Designing a minibinder for CusF

The target is the copper and silver efflux protein CusF from Roseobacteraceae.

Target sequence: MKHFVFAAALALAAAPALADGHFADGTITKIDPQWNKLTIDHGPLANLDMPAMRMVFEVSESVAIDDLAEGDRISFAADRVNGKLTVVEMAR

Starting binder sequence: SMAAVMAVVQKALKEVMEENAEELVKKYEEALKKGKDKISKKEINKLFRKVRRRVEKRLGRKLTPKELMQAKMYVESQLLPGGLLDDLYKKYNQ

Computed backbone of the complex, before any changes:
Amino acid sequence: MKHFVFAAALALAAAPALADGHFADGTITKIDPQWNKLTIDHGPLANLDMPAMRMVFEVSESVAIDDLAEGDRISFAADRVNGKLTVVEMAR
Amino acid sequence: SMAAVMAVVQKALKEVMEENAEELVKKYEEALKKGKDKISKKEINKLFRKVRRRVEKRLGRKLTPKELMQAKMYVESQLLPGGLLDDLYKKYNQ
């Protein structure tokens, strides 16, 4: 019965290792919890063929933003989710 | 290159926003008062058509479908809280 192993393997500790996107560097310039958005002044996003610029992103449910502040330098992975630019993984 | 095209898009957006600043800021403020995070889709499309026209004139060619997708994504991002329109709105509220 392999489904019990899946339940025990809730990927709480492995989340950073499961991201398929490229990590980019950026500085947070605005945090909007009411819209679930971050504004990031970021370096190139190679996986999206996007140059360095400031963009507003959606935030994936898997990314915690409650301990971020404006001016924080972050490393993040972005992708298109349902046609919207989305932060899908973050490291600090 | 995509980076060169996006640089032209960035400049065009700033110019078009400055030329239409009062109207855009008013529409943005109205949207915020209604609990929305952006101006209407009609206004976004109107603005994007102005930006596209300016970009294509400067480049001397039409944008490819990929370039259009990137340009529209960038422009829409800049019309959200944290983007260029929000910067302009904050300047008007000083």

All structures and binding outcomes here are computed predictions, not measurements.

1. Round one applies D37M+L84E to the starting binder, the first parent sequence. The binder's loop residue D37 rests on target W35 and forms a salt bridge with target K37, while L84 in helix 4 grazes target R54. Is this variant expected to bind less well? No, comparable binding is predicted, and the parent sequence stays. M37 lies against W35 and K37, E84 pairs with R54, and binder L80 leaves K37. One salt bridge may simply offset the loss of another.

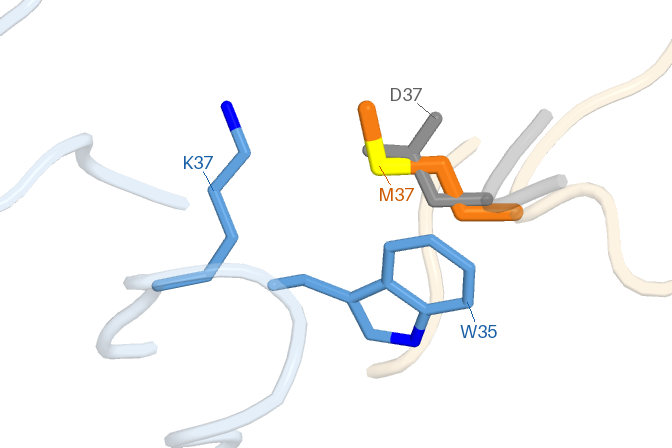
D37M beside target W35 and K37, with the old side chain gray, the new one orange and target residues blue. Throughout, dashed lines are the polar contacts of just the one model drawn; the description keeps to bonds found in a majority of the models.

2. In the binder loop after helix 3, L80 sits against target K37 and V56, and P81 against target W35. How does L80F+P81E look for binding? Poor: predicted binding deteriorates sharply. The variant finds no reliable placement on the target. A bulkier ring at 80 or the loss of proline's rigidity could upset the loop, but the two effects cannot be separated.

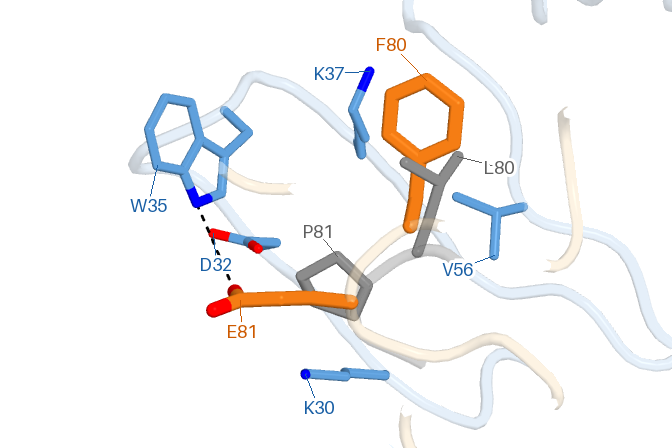
L80F+P81E with target K30, D32, W35, K37 and V56.

3. On binder helix 3, M69 leans on target R80, while S77 touches target M55 and hydrogen-bonds to the backbone of V56. Any binding benefit from M69Y+S77Q? None; it is predicted to be a major liability. Y69 still meets R80 and Q77 reaches M55 and L85, but the V56 bond disappears. Binder M6 and K66 also lose their packing against target M53 and D49, respectively. The longer glutamine may push the helix out of position, though tyrosine could contribute.

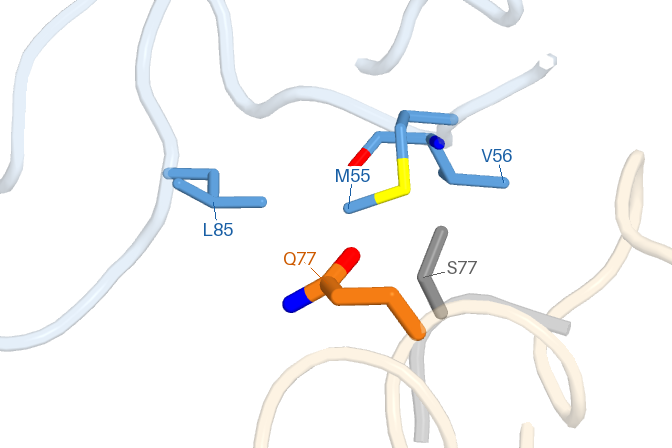
S77Q among target M55, V56 and L85.

4. D37N replaces the binder aspartate that touches target W35 and pairs with target K37. True or false: this variant would outperform the parent sequence in predicted binding. True, it is predicted to do so, and it becomes the parent sequence. N37 keeps the W35 contact without the salt bridge, and binder L80 comes away from K37. These losses do not explain the gain, but they suggest the salt bridge is dispensable.

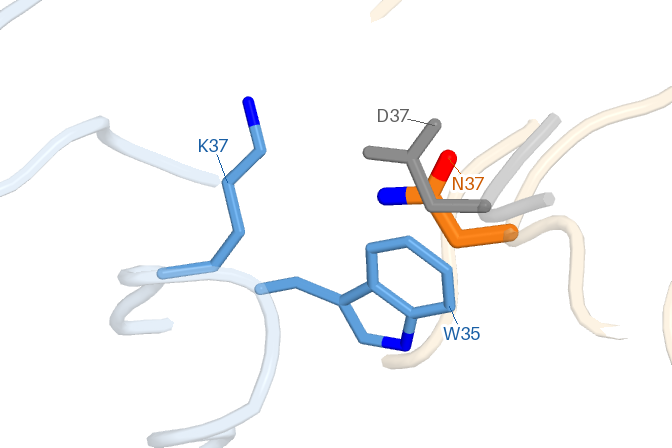
D37N next to target W35 and K37.

5. S77E puts an acid in place of the binder serine that touches target M55 and bonds to the V56 backbone. Would one anticipate a drop in predicted binding? Yes, much weaker binding is predicted. E77 retains the M55 contact and forms a salt bridge with target K37, but gives up the backbone bond. As with glutamine, a long side chain seems unable to replace a short hydroxyl this close to the target strand.

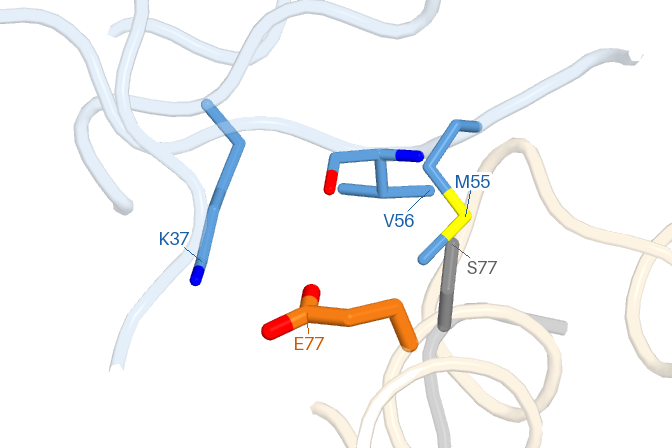
S77E with target K37, M55 and V56.

6. Binder M69 now only brushes target R80. How does M69R look for binding? Unremarkable, with predicted binding about unchanged, so the parent sequence stays. R69 makes no lasting contact with the target, which suggests the methionine contributes little to the interface.

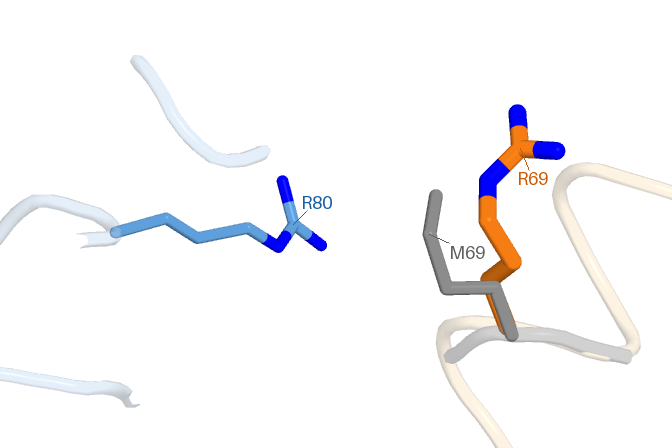
M69R near target R80.

7. In the parent sequence, the binder's loop residue P81 lightly touches target K30, D32, T39 and V56. Any binding benefit from P81I? None; the prediction is a severe setback. I81 settles against target W35, but neighboring binder G82 loses its backbone hydrogen bond to target R54. Proline restricts backbone rotation, so it probably shapes the loop in a way that an added hydrophobic contact cannot replace.

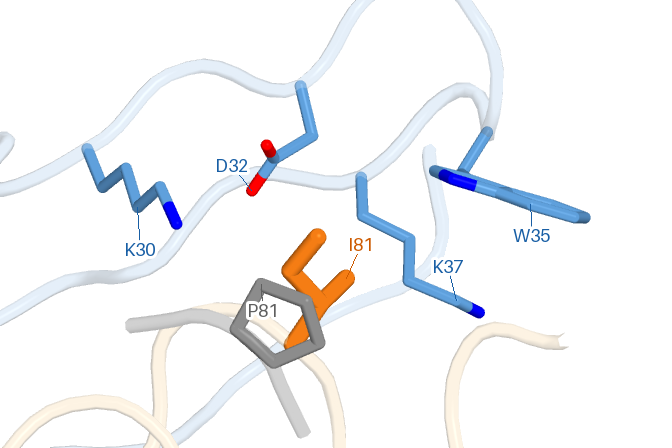
P81I with target K30, D32, W35 and K37.

8. G82W+D86R alters the binder's loop glycine, whose backbone bonds to target R54, and a helix 4 aspartate that grazes target K30. True or false: the variant would outperform the parent sequence. False, it is predicted to bind far more weakly, with no dependable bound arrangement. Tryptophan may not fit a turn built around glycine, and arginine could repel K30. Either might be responsible.

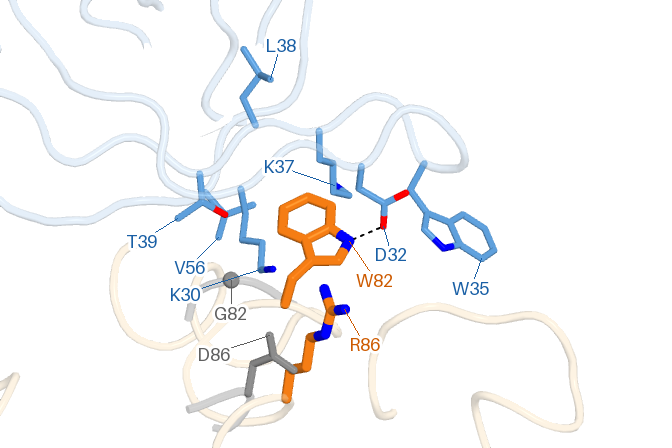
G82W+D86R with nearby target residues, including K30, W35, T39 and V56.

9. On binder helix 3, K66 lies against target D49 and forms a salt bridge with it. Q70 touches target M50 and hydrogen-bonds to target R80 and the D49 backbone. Is K66R+Q70L expected to bind less well than the parent sequence? No, similar binding is predicted, and the pair is not kept. R66 preserves the salt bridge, L70 trades the hydrogen bonds for packing against D49, and binder G82 loses its bond to target R54. The glutamine's bonds appear replaceable, at least alongside R66.

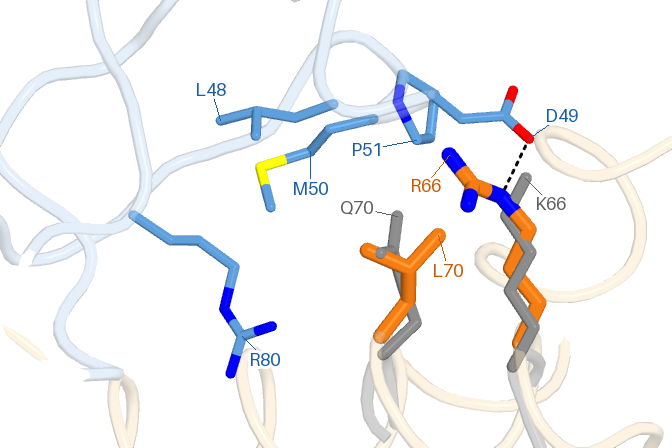
K66R+Q70L beside target L48, D49, M50, P51 and R80.

10. Binder M17, in helix 1, has no persistent target contact, and M69 just skims target R80. How does M17I+M69A look for binding? Promising: predicted binding improves, and both mutations enter the parent sequence. Neither new residue touches the target consistently, so contacts do not account for the gain. Alanine favors helices and isoleucine might alter the binder's internal packing, but neither can be credited alone.

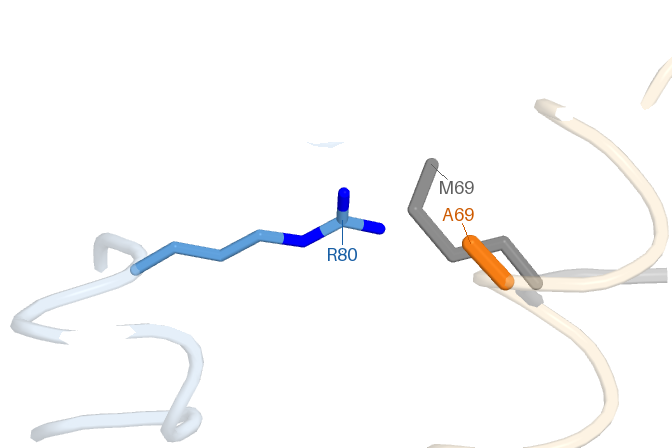
M69A near target R80.

11. S77L+G83F changes the binder serine that meets target M55 and the V56 backbone, along with a loop glycine that brushes target R54 and V56. Any binding benefit? None; a heavy penalty is predicted, and no convincing complex emerges. Both mutations add bulk near the target strand, and leucine cannot make serine's hydrogen bond. Crowding is plausible at either site.

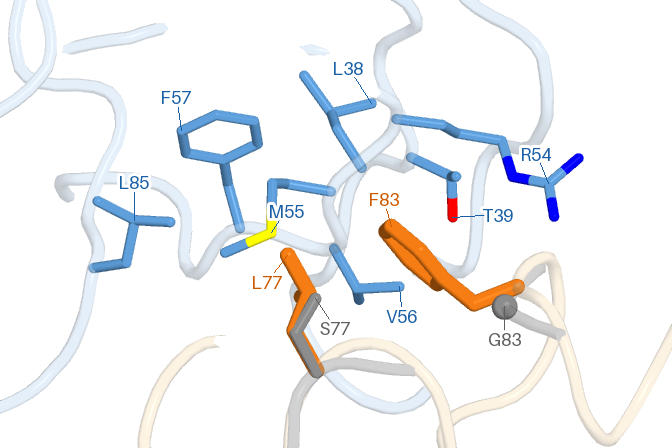
S77L+G83F laid onto the earlier design's pose, with target residues including R54, M55, V56 and L85.

12. Binder Q70 bonds to target R80 and the backbones of L48 and D49, and touches M50. In helix 4, binder D87 pairs with target R54. True or false: Q70E+D87N would outperform the parent sequence. False, it is expected to fall far short, and its position on the target is uncertain. Glutamate would bring negative charge toward D49 and backbone carbonyls, which neutral leucine did not, while asparagine would remove the R54 salt bridge. Both could matter.

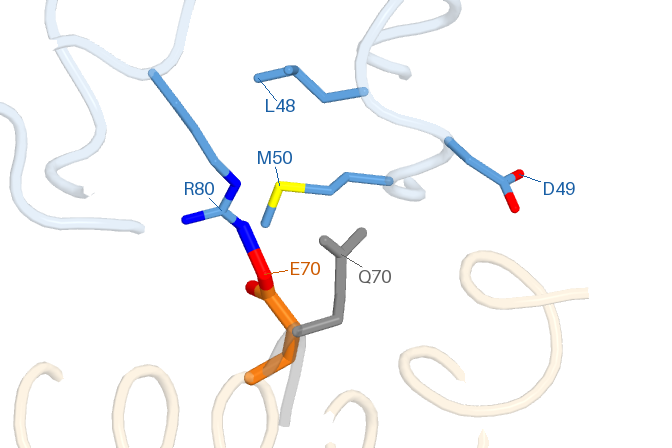
Q70E with target L48, D49, M50 and R80.

13. Binder Q78, in helix 3, hydrogen-bonds to the backbone of target R54, a residue that binder L84 only skims. Would one anticipate a drop in predicted binding from Q78E+L84N? Yes, weaker binding is predicted. E78 exchanges the backbone bond for a salt bridge with R54, and N84 remains marginal. Binder S77 gains packing on target V56, but Q70 loses its bonds to target L48 and R80, and Y74 leaves target M53. The helix may shift without its backbone anchor, although N84 could share the blame.

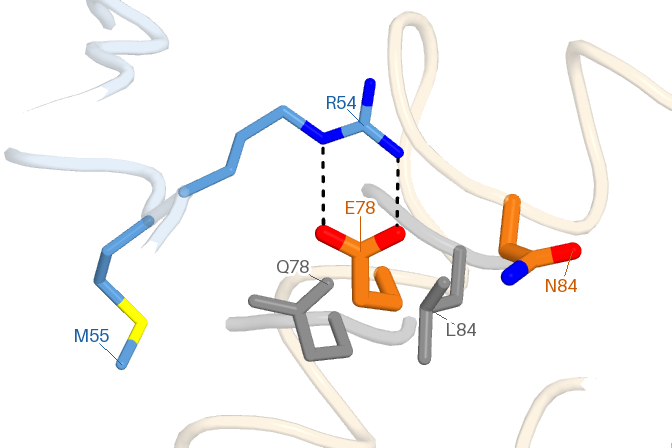
Q78E+L84N beside target R54 and M55.

14. Binder V25, in helix 1, makes no steady contact with the target, whereas D87 forms a salt bridge with target R54. How does V25L+D87E look for binding? Poor; predicted binding deteriorates. L25 stays off the interface and E87 keeps the salt bridge, but binder G82 loses its backbone bond to R54. The longer acid might reposition that arginine, or leucine might disturb the binder's fold.

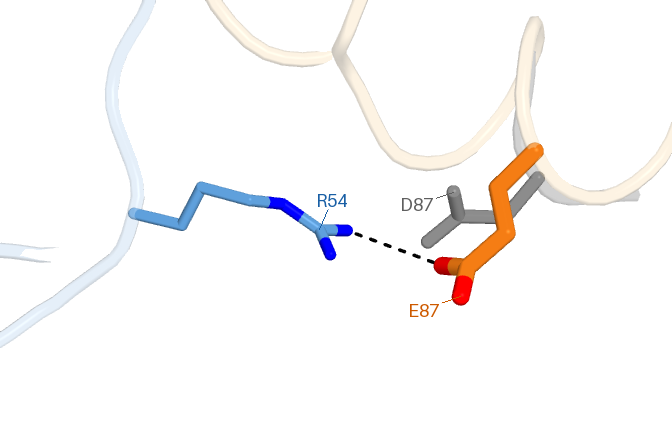
D87E with target R54.

15. Any binding benefit from S77V, which replaces the binder serine touching target M55 and bonded to the V56 backbone? None; it is a large predicted liability, leaving no credible docked structure. Valine is only modestly bigger, but it is branched and lacks a hydroxyl. Together with the glutamine, glutamate and leucine variants, this suggests a need for both small size and hydrogen bonding.

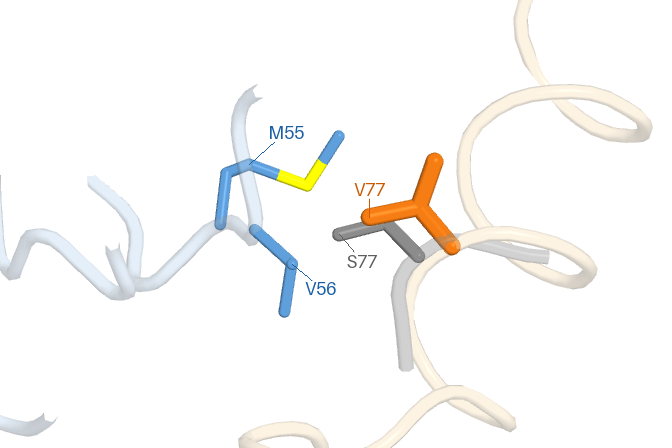
S77V with target M55 and V56.

16. Binder G35, in the loop after helix 1, grazes target W35, and binder P81 now rests on target K30. True or false: G35M+P81L would outperform the parent sequence. False, it is predicted to underperform badly, with no well-defined binding mode. Losing proline may be enough, as P81I suggests, so the effect of M35 remains unknown.

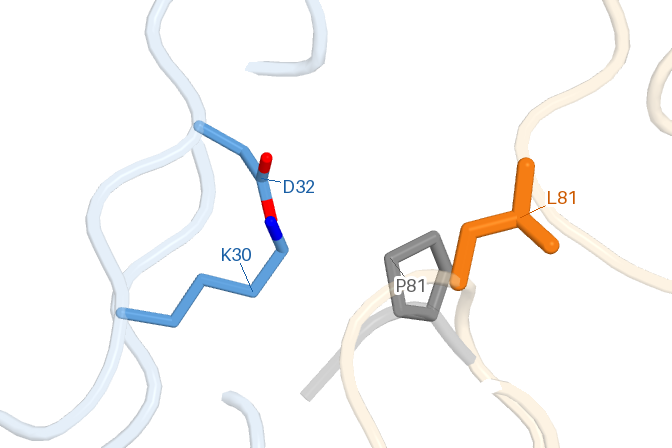
P81L laid onto the earlier design's pose, near target K30 and D32.

17. G35I+Q78Y replaces the binder glycine skimming target W35 and the glutamine bonded to the backbone of target R54. Is this variant expected to bind less well? Yes, far weaker binding is predicted, and the variant cannot be placed with confidence. Tyrosine is unlikely to reproduce glutamine's bond, and branched isoleucine may strain the loop at 35. Neither position has been varied alone.

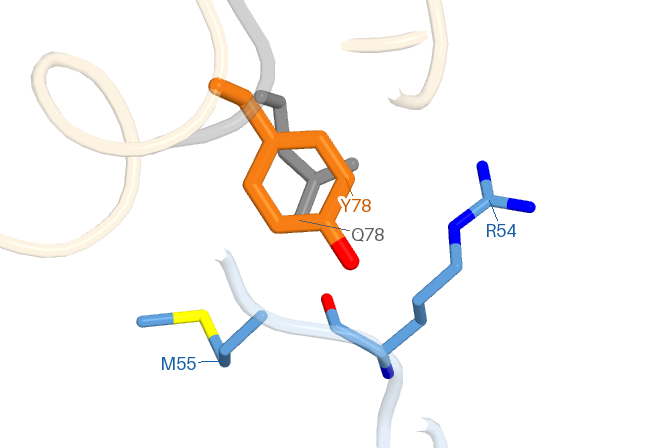
Q78Y laid onto the earlier design's pose, beside target R54 and M55.

18. Binder N37 lies against target W35, while Y92 in helix 4 has no sustained target contact. How does N37D+Y92R look for binding? Promising: predicted binding improves, and both mutations are kept. D37 holds on to W35 and regains the K37 salt bridge, though it sits near the like-charged target E58. R92 stays off the interface. Binder A3, L32 and M73 gain contacts with target P51, W35 and M55, respectively, while M2 leaves target D49, Q70 loses target R80, and Y74 leaves M55. Since removing this aspartate helped in round four, the gain may depend on R92 or the changed background.

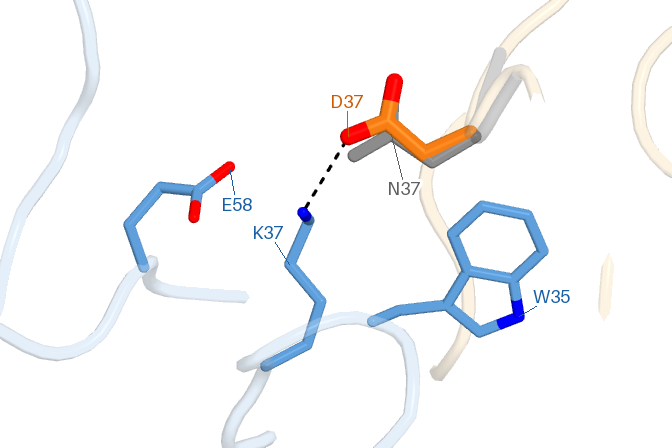
N37D with target W35, K37 and E58, the old binder laid onto the new pose.

The best design is that of round eighteen, which carries M17I+M69A+Y92R relative to the start, with position 37 back to aspartate. It has a confidently modelled interface and is predicted to bind far better than the starting binder, although none of the three changed residues steadily touches the target.

Final binder sequence: SMAAVMAVVQKALKEVIEENAEELVKKYEEALKKGKDKISKKEINKLFRKVRRRVEKRLGRKLTPKELAQAKMYVESQLLPGGLLDDLYKKRNQ

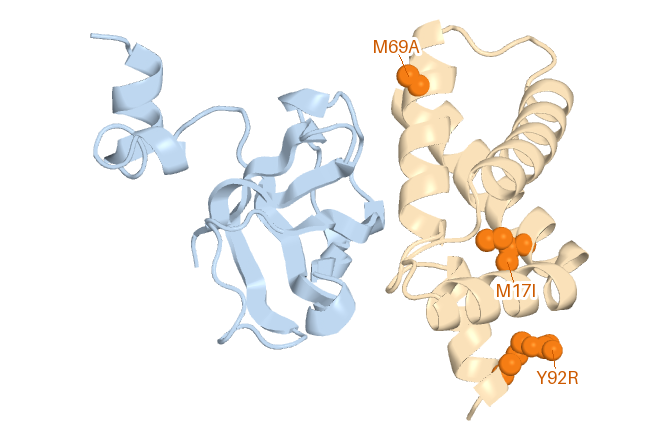
The final complex, with the target pale blue, the binder pale orange and side chains that differ from the start as orange spheres.

What does CusF want from a binder? The predictions favor a close fit between helix 3 and the target strand spanning M53 to V56. The clearest preferences are a small serine at binder position 77, bonding to the V56 backbone, and proline at 81, which probably shapes the following loop. With less direct evidence, they favor glutamine at 78 for the R54 backbone, leucine at 80 against target K37 and V56, and glycines at 82 and 83.

Around this center, the model places hydrophobic binder residues on the target's methionines: M73 on M50 and M55, and M6 and Y74 on M53. These positions were never varied. The predictions also support a positive residue at 66 for target D49, a neutral one at 70, and, tentatively, aspartate at 87, which pairs with target R54 in earlier designs and K30 in the final one. Position 37 accepts several side chains against target W35, and 69 needs no target contact.

The predictions argue against enlarging 77, replacing P81, adding bulk at the loop glycines, and trading backbone hydrogen bonds for salt bridges, though the glycine evidence comes only from paired mutations.